The starting design was a 76-residue minibinder directed against a bifunctional deaminase-reductase C-terminal domain-containing protein from Verrucomicrobiota bacteria.

Target sequence: MVVTLIAAQSVDGFITRHDQPGSGFTSQADKHHFRTSLRDFDVRIMGATTYRVTRDITRRGLAANRLQVVMTRQPEAFRSDVVPGQLEFFDSQPDSLLSQLVSRGYQRCALLGGAQIHSLFLEAEAVDSLWLTIEPVLFGHGTHLIARTADIRLQLLSSEALSADTLLLKYQVVRT

Starting binder sequence: GDDFEEFLEKFLKKFSEEFDEYLEENGDELDEDFFDWLFDFLYGYFSPFDDGDEDKFNEEFFDEALKRFKEFLKNR

Computed backbone of the complex, before any changes:
């Protein structure tokens, strides 16, 4: 299985504009890239807060050819929401979750974050690729891409301009 | 705590009202592409904030989210 962390950030490394809500700072080019990229993954992993907000849309948009996984400490709180093979809830460590997904035949996982989920999977050495959109802004303050101190080496696989001023960088995570 | 769930409930009610109004006015059919479009908006807006950021989920946060949703619908 290939696990890809997909995110957009400012040049100085923030996934939010200061304390303002959301990724409203991202370009239309990034929004198109994100939407089209998600169609190529057979698993999406998100946190419980993101699920709570997206619940109605996620449940209406369920598809047999992709699994949405919600990481939560209380999967029993979502028992009525479970749709086997389409929407599932886990209080598993990343390694245990991914081993289960591999055994079920899943191949391409999009790690949707945020920063705590990014750190959790990076610390478990459970991220293979990093797709970063770099937006042409400096914020000086905000939510960092990762929540905890790390020394993780990356190898650049490709770079491309999504628009005149927005870059998409794809990295492979170097395992030691 | 209690404030997060109260604000989320109010947001989801208003979000549902805007969503229903959009469908009535535009006659859009609900398909996988439409739900992917809505998911992209909500994910993009809320995913940067996760465990430990509950203080940022106040009334102003959700009011801005609704404003952005209305703008997003106009540009579809």
């Amino acid at each position: 299985m290939v696990v890809t962390l997909i995110a957009a950030q400012s040049v100085d490394g923030f996934i939010t504009r200061h304390d303002q809500p959301g990724s409203g700072f991202t370009s239309q080019a990034d929004k198109h890239h994100f939407r089209t990229s998600l169609r190529d993954f057979d698993v999406r992993i998100m946190g419980a807060t993101t699920y709570r907000v997206t619940r109605d849309i996620t449940r209406r948009g369920l598809a047999a050819n992709r699994l949405q996984v919600v990481m939560t400490r209380q999967p029993e709180a979502f028992r009525s929401d479970v749709v086997p093979g389409q929407l599932e809830f886990f209080d598993s460590q990343p390694d245990s979750l991914l081993s289960q997904l591999v055994s079920r035949g899943y191949q391409r996982c999009a790690l949707l974050g945020g920063a705590q989920i990014h750190s959790l999977f990076l610390e478990a050495e459970a991220v293979d690729s990093l797709w970063l959109t770099i937006e042409p802004v400096l914020f000086g303050h905000g939510t960092h891409l990762i929540a905890r101190t790390a020394d993780i080496r990356l190898q650049l696989l490709s770079s491309e301009a999504l628009s005149a001023d927005t870059l998409l960088l794809k990295y492979q995570v170097v395992r030691t | 705590g209690d404030d997060f769930e109260e604000f989320l409930e109010k947001f989801l009610k208003k979000f549902s009202e805007e969503f229903d109004e959009y469908l009535e006015e535009n006659g859009d059919e609900l398909d996988e592409d439409f739900f992917d479009w809505l998911f992209d908006f909500l994910y993009g807006y809320f995913s940067p904030f996760d465990d430990g950021d509950e203080d940022k989920f106040n009334e102003e946060f959700f009011d801005e989210a609704l404003k952005r949703f209305k703008e997003f619908l106009k540009n579809r």

All structures, and all effects of mutations on binding, were computed rather than measured.

The binder's second helix supplied most of the interface. Its F39 and Y43 lay against a nonpolar patch formed by target F34, M46, T54 and L112, while its F35, L38 and L42 gathered around target I57. Binder E32, D33, D36 and D40 formed salt bridges with a basic stretch comprising target R35, R39 and R66. The first helix touched target V53, and the third rested on target P21. Each mutant was built on and compared with the parent sequence, meaning the best design at that point.

## F to I at position 35

Binder F35, in the second helix, lay against target I57 and R60. For binding to the target, mutation to I was predicted to be highly beneficial. I35 kept only the R60 contact, but binder F19 now reached target I57, binder L30 met R60, and binder F4 met target R52. The smaller side chain may have let neighboring parts of the binder settle closer. This mutant became the parent sequence.

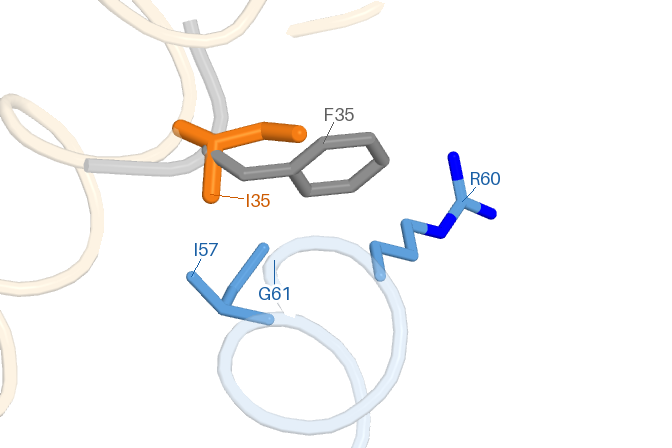
F to I at binder position 35, with the old side chain in gray, the new one in orange, and target I57, R60 and G61 in blue. Here and below, any dashes link polar atoms that lie close in one sampled model; some don't hold up in repeat predictions, and the text doesn't count them.

## Y to Q at position 43

Binder Y43, further along the second helix, rested on target F34 and L112. With Q in its place, the binder was expected to bind much worse. No reliable pose emerged, so new contacts could not be assigned, but a flexible amide was probably a poor substitute for a ring on this nonpolar surface. Y43 was retained.

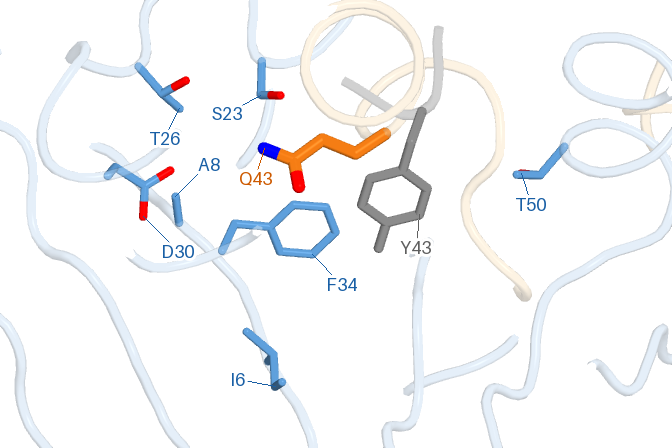
Y to Q at binder position 43, with the mutant overlaid on the parent's pose among target residues including D30, F34 and T50.

## F to Q at position 4

In the first helix, binder F4 leaned on target R52. Carrying Q here, the modelled complex appeared far less stable than that of the parent sequence. Q4 found no lasting partner, binder F15 left target I57, and binder G44 lost a hydrogen bond to target S23. These wider losses suggested that the ring helped position the helices. The mutation was discarded.

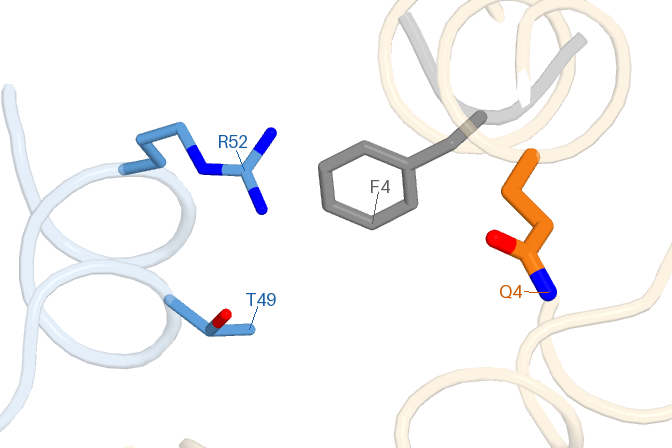
F to Q at binder position 4, beside target T49 and R52.

## L to K at position 12

Binder L12, also in the first helix, only grazed target R52 and V53. In our computational screen, mutation to K was predicted to weaken binding severely, and the mutant could not be placed on the target with confidence. A positive charge near target R52 may have been repelled, or the leucine may have supported the binder's own core. L12 stayed.

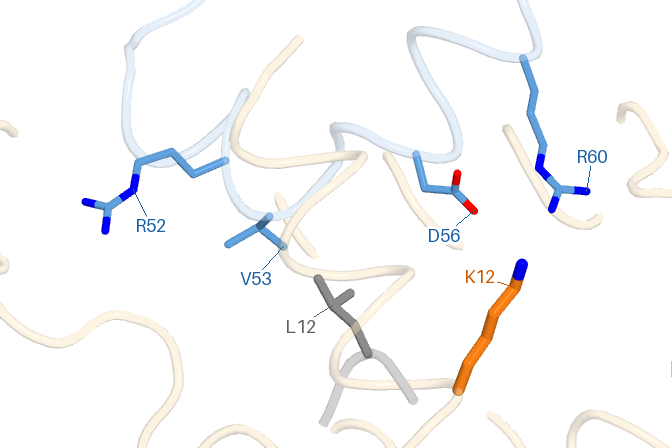
L to K at binder position 12, superimposed on the parent's pose near target R52, V53, D56 and R60.

## D to V at position 40

Binder D40, midway along the second helix, contacted target K31, F34 and R35 and formed a salt bridge with R35. Mutation to V was computed to be beneficial for binding. V40 touched the same residues, while binder D33 took up a salt bridge with R35. Binder F39 gained target L38 and binder L42 gained target I57, although some contacts elsewhere lapsed, including that of binder F4. Valine plausibly suited the F34 ring and the aliphatic stems of K31 and R35 better than a carboxylate did. V40 joined I35 in the parent sequence.

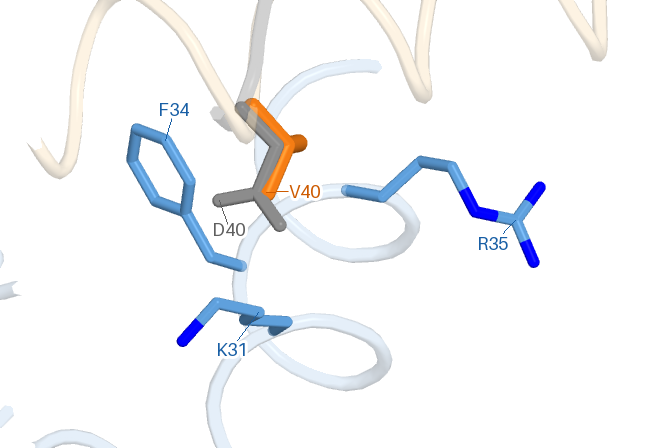
D to V at binder position 40, with target K31, F34 and R35.

## S to A at position 47

Binder S47, in the loop after the second helix, made glancing contact with target T50, G113 and G114. Mutation to A was expected to make the binder bind about as well as before. A47 had the same light contacts, and binder Y45 gained target G24. The serine hydroxyl apparently contributed little. The parent sequence was kept.

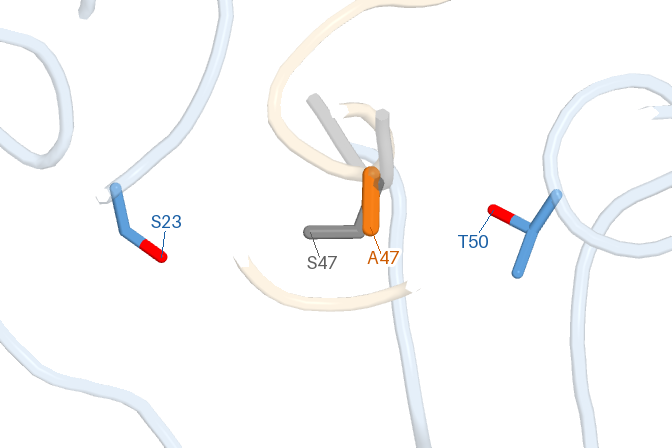
S to A at binder position 47, near target S23 and T50.

## E to A at position 54

In the same loop, binder E54 formed a salt bridge with target R52. Carrying A instead, the modelled complex appeared about as stable as the parent's. A54 had no persistent target contact. The lost ion pair may have been worth little, as is common where water competes for both charges. The mutation was not adopted.

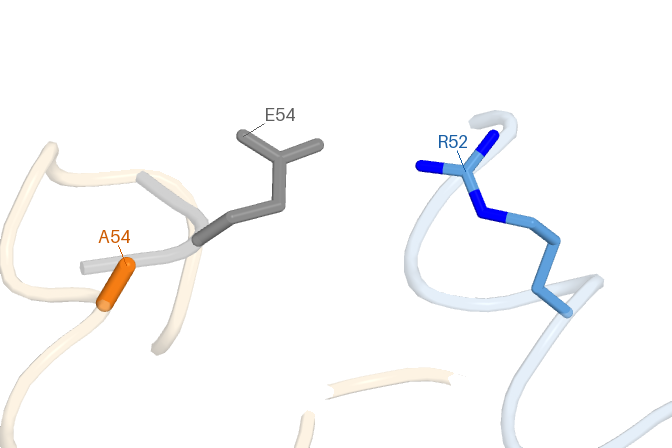
E to A at binder position 54, with target R52.

## Y to W at position 45

Binder Y45, near the end of the second helix, shared a main-chain hydrogen bond with target G22. In our screen, mutation to W was predicted to leave binding essentially unchanged. W45 lay against target G24, and binder F57 gained target P21. The site seemed to accommodate either ring without rewarding the larger one, and Y45 remained.

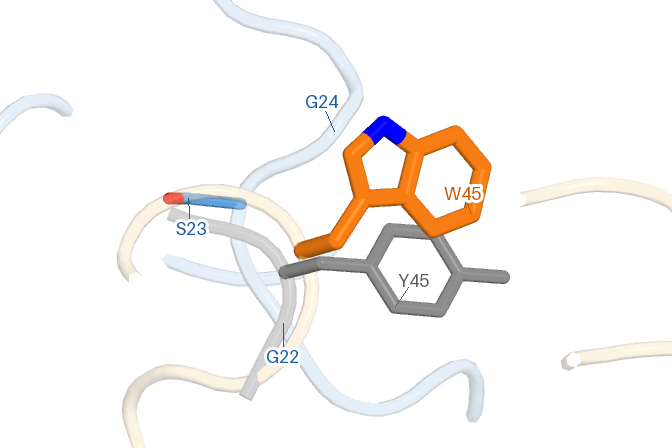
Y to W at binder position 45, alongside target G22, S23 and G24.

## W to Y at position 37 and F to Y at position 61

Binder W37, in the second helix, touched target K31 and R35, and binder F61, in the third, touched target P21. Mutating both to Y was predicted to be beneficial for binding. Y37 retained only R35, whereas Y61 stayed on P21 and added a hydrogen bond to its backbone. Binder K56 and F57 also met P21, while binder F49 left it. The new hydroxyl at position 61 offered a plausible explanation, but neither mutation was tested alone. Both entered the parent sequence.

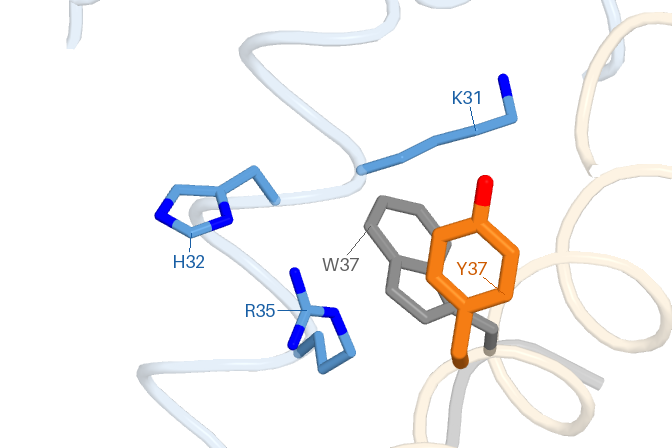
W to Y at binder position 37, with target K31, H32 and R35.

## I to L at position 35 and Y to Q at position 43

Binder I35 now contacted target R60 and G61. Binder Y43 sat among target F34, T50, L112 and G113 and hydrogen-bonded to the G113 backbone. Carrying L35 and Q43, the modelled complex appeared much less stable than the parent's. L35 traded G61 for target I57. Q43 kept F34 and T50 and bonded to the L112 backbone, while binder F39 lost target L38 and binder L42 lost I57. The second helix probably sat less snugly, although this mutant alone could not apportion the effect. It was discarded.

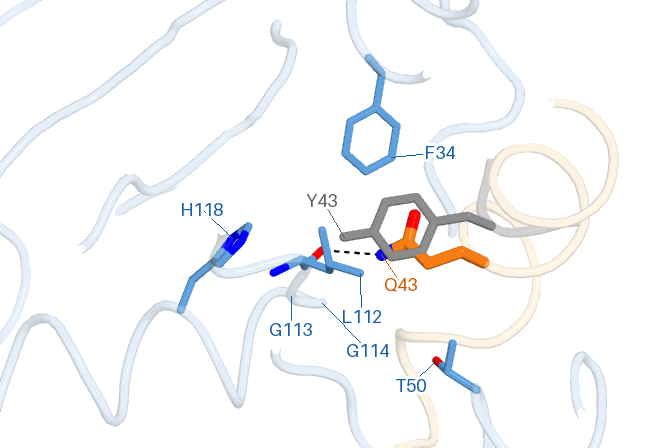
Y to Q at binder position 43 in the double mutant, among target residues including F34, T50, L112 and G113.

## Y to N at position 43

Binder Y43, with its ring against target F34 and L112 and its bond to target G113, was next replaced by N. This mutation was computed to weaken binding sharply. N43 touched target T50 and bonded to the L112 backbone but no longer reached F34, and binder F39 and L42 again lost target L38 and I57, respectively. The short amide was likely unable to fill the space left by the ring. The parent sequence stood.

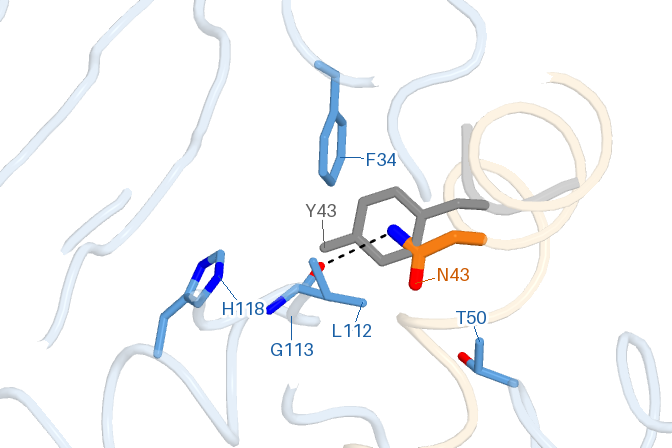
Y to N at binder position 43, with target F34, T50, L112, G113 and H118.

## Y to Q at position 43 in the updated parent sequence

Binder Y43, seated among target F34, T50, L112 and G113, was mutated to Q alone, now in the presence of Y37, V40 and Y61. The predicted effect on binding was detrimental, though milder than in the earlier background. Q43 kept F34 and bonded to the L112 backbone, which apparently did not make up for the ring's broader contact. The larger penalty in the double mutant suggested that L35 had carried its own cost. Y43 was kept.

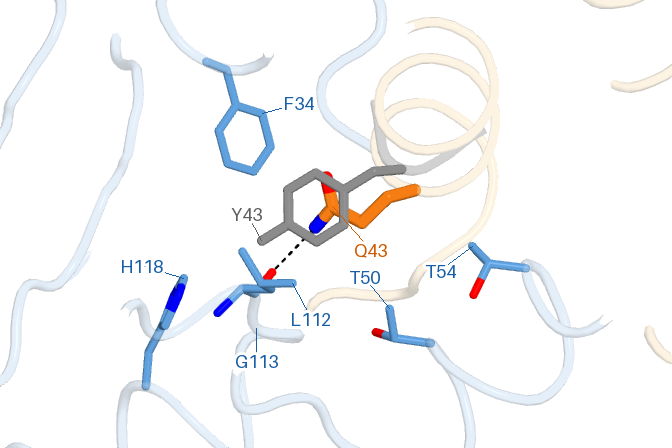
Y to Q alone at binder position 43, among target residues including F34, T50, T54 and L112.

## I to L at position 35 and K to G at position 56

Binder I35 touched target R60 and G61, and binder loop residue K56 lay on target P21. With L and G at these positions, the binder was expected to bind far worse. L35 again shifted to target I57 and R60, and G56 scarcely reached P21. Binder L30 lost R60 and binder L42 lost I57. Leucine's different branching may have displaced its neighbors, and glycine may have loosened the loop, but the two effects were not separated. Neither mutation was carried forward.

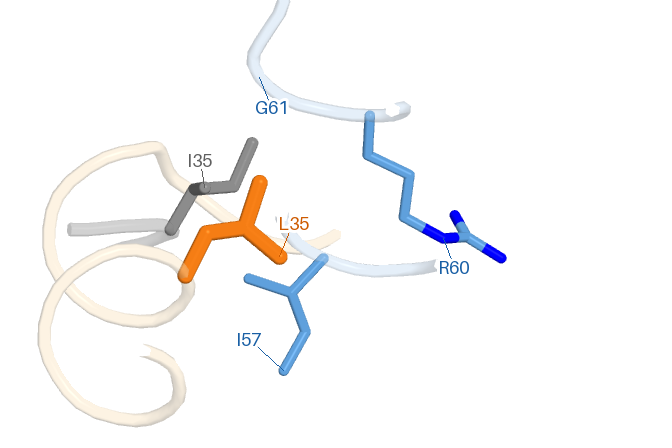
I to L at binder position 35, with target I57, R60 and G61.

## L to A at position 38

Binder L38, in the second helix, rested against target I57. Carrying A here, the modelled complex appeared less stable than the parent's. A38 still touched I57, but binder F19 and D20 replaced binder L30 at target R60, and binder F72 lost target Q28. A methyl group presumably covered I57 less fully than leucine had. L38 was retained.

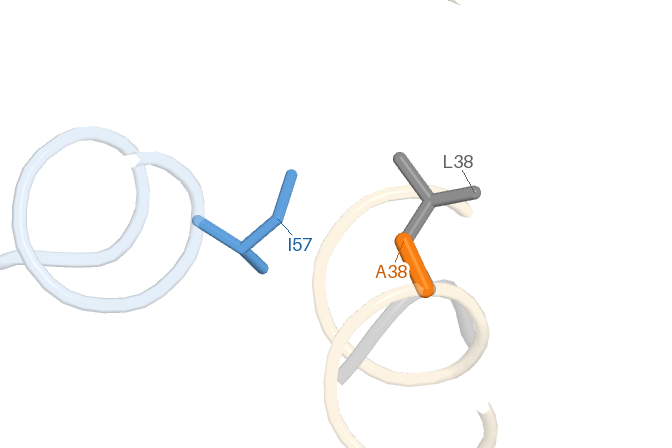
L to A at binder position 38, beside target I57.

## D to S at position 33 and Y to F at position 43

Binder D33, early in the second helix, formed salt bridges with target R35 and R39, while binder Y43 bonded to the backbone of target G113. In our screen, mutating them to S and F was predicted to weaken binding greatly. S33 offered only a hydrogen bond to R35. F43 preserved contact with target F34, T50 and L112 but lost G113. The missing charge, the missing hydroxyl or both could have been responsible, and the mutant was set aside.

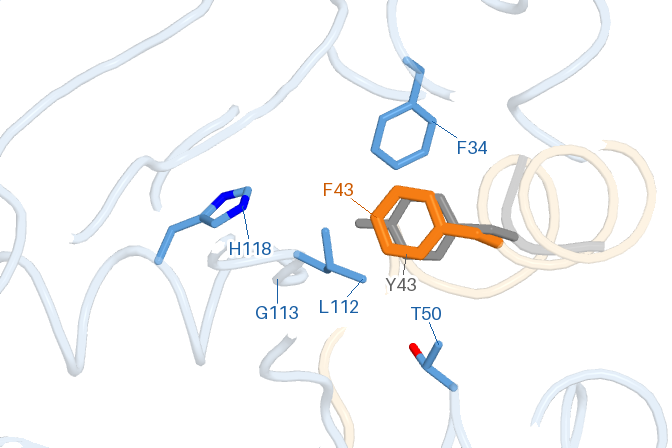
Y to F at binder position 43, with target F34, T50, L112, G113 and H118.

## The final design and the target's preferences

The best design combined F to I at position 35, W to Y at position 37, D to V at position 40 and F to Y at position 61. It was predicted to bind far better than the starting design, and its interface was modelled with confidence.

Final binder sequence: GDDFEEFLEKFLKKFSEEFDEYLEENGDELDEDFIDYLFVFLYGYFSPFDDGDEDKFNEEYFDEALKRFKEFLKNR

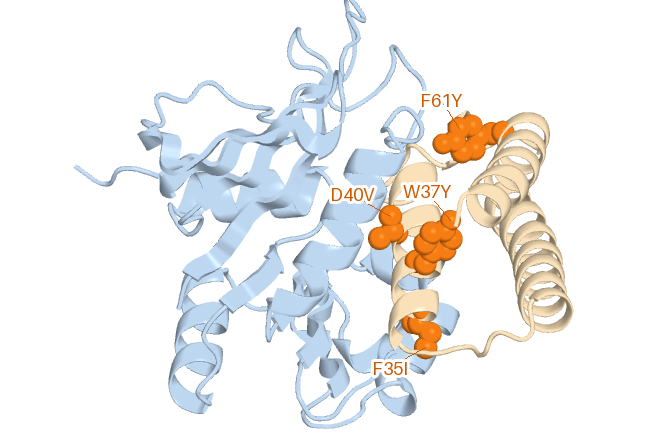
The final complex, with the target in pale blue, the binder in pale orange, and side chains that differ from the start as orange spheres.

The predictions favored a largely nonpolar face on the binder's second helix, with Y43 against target F34 and L112 and bonded to the G113 backbone, and binder F39 and L42 alongside. They preferred compact, branched side chains at binder positions 35 and 40, and leucine over alanine at 38, opposite target I57. Tyrosines at binder positions 37 and 61 were favored as a pair. Acidic binder residues 32, 33 and 36 faced target arginines, although none was tested alone.

Binder positions 45, 47 and 54 tolerated the mutations tried. The predictions argued against amides at position 43 and against polar replacements for binder F4 and L12, despite their modest direct contact with the target. Leucine at 35, glycine at 56, and serine at 33 with phenylalanine at 43 were also disfavored, on the less direct evidence of double mutants.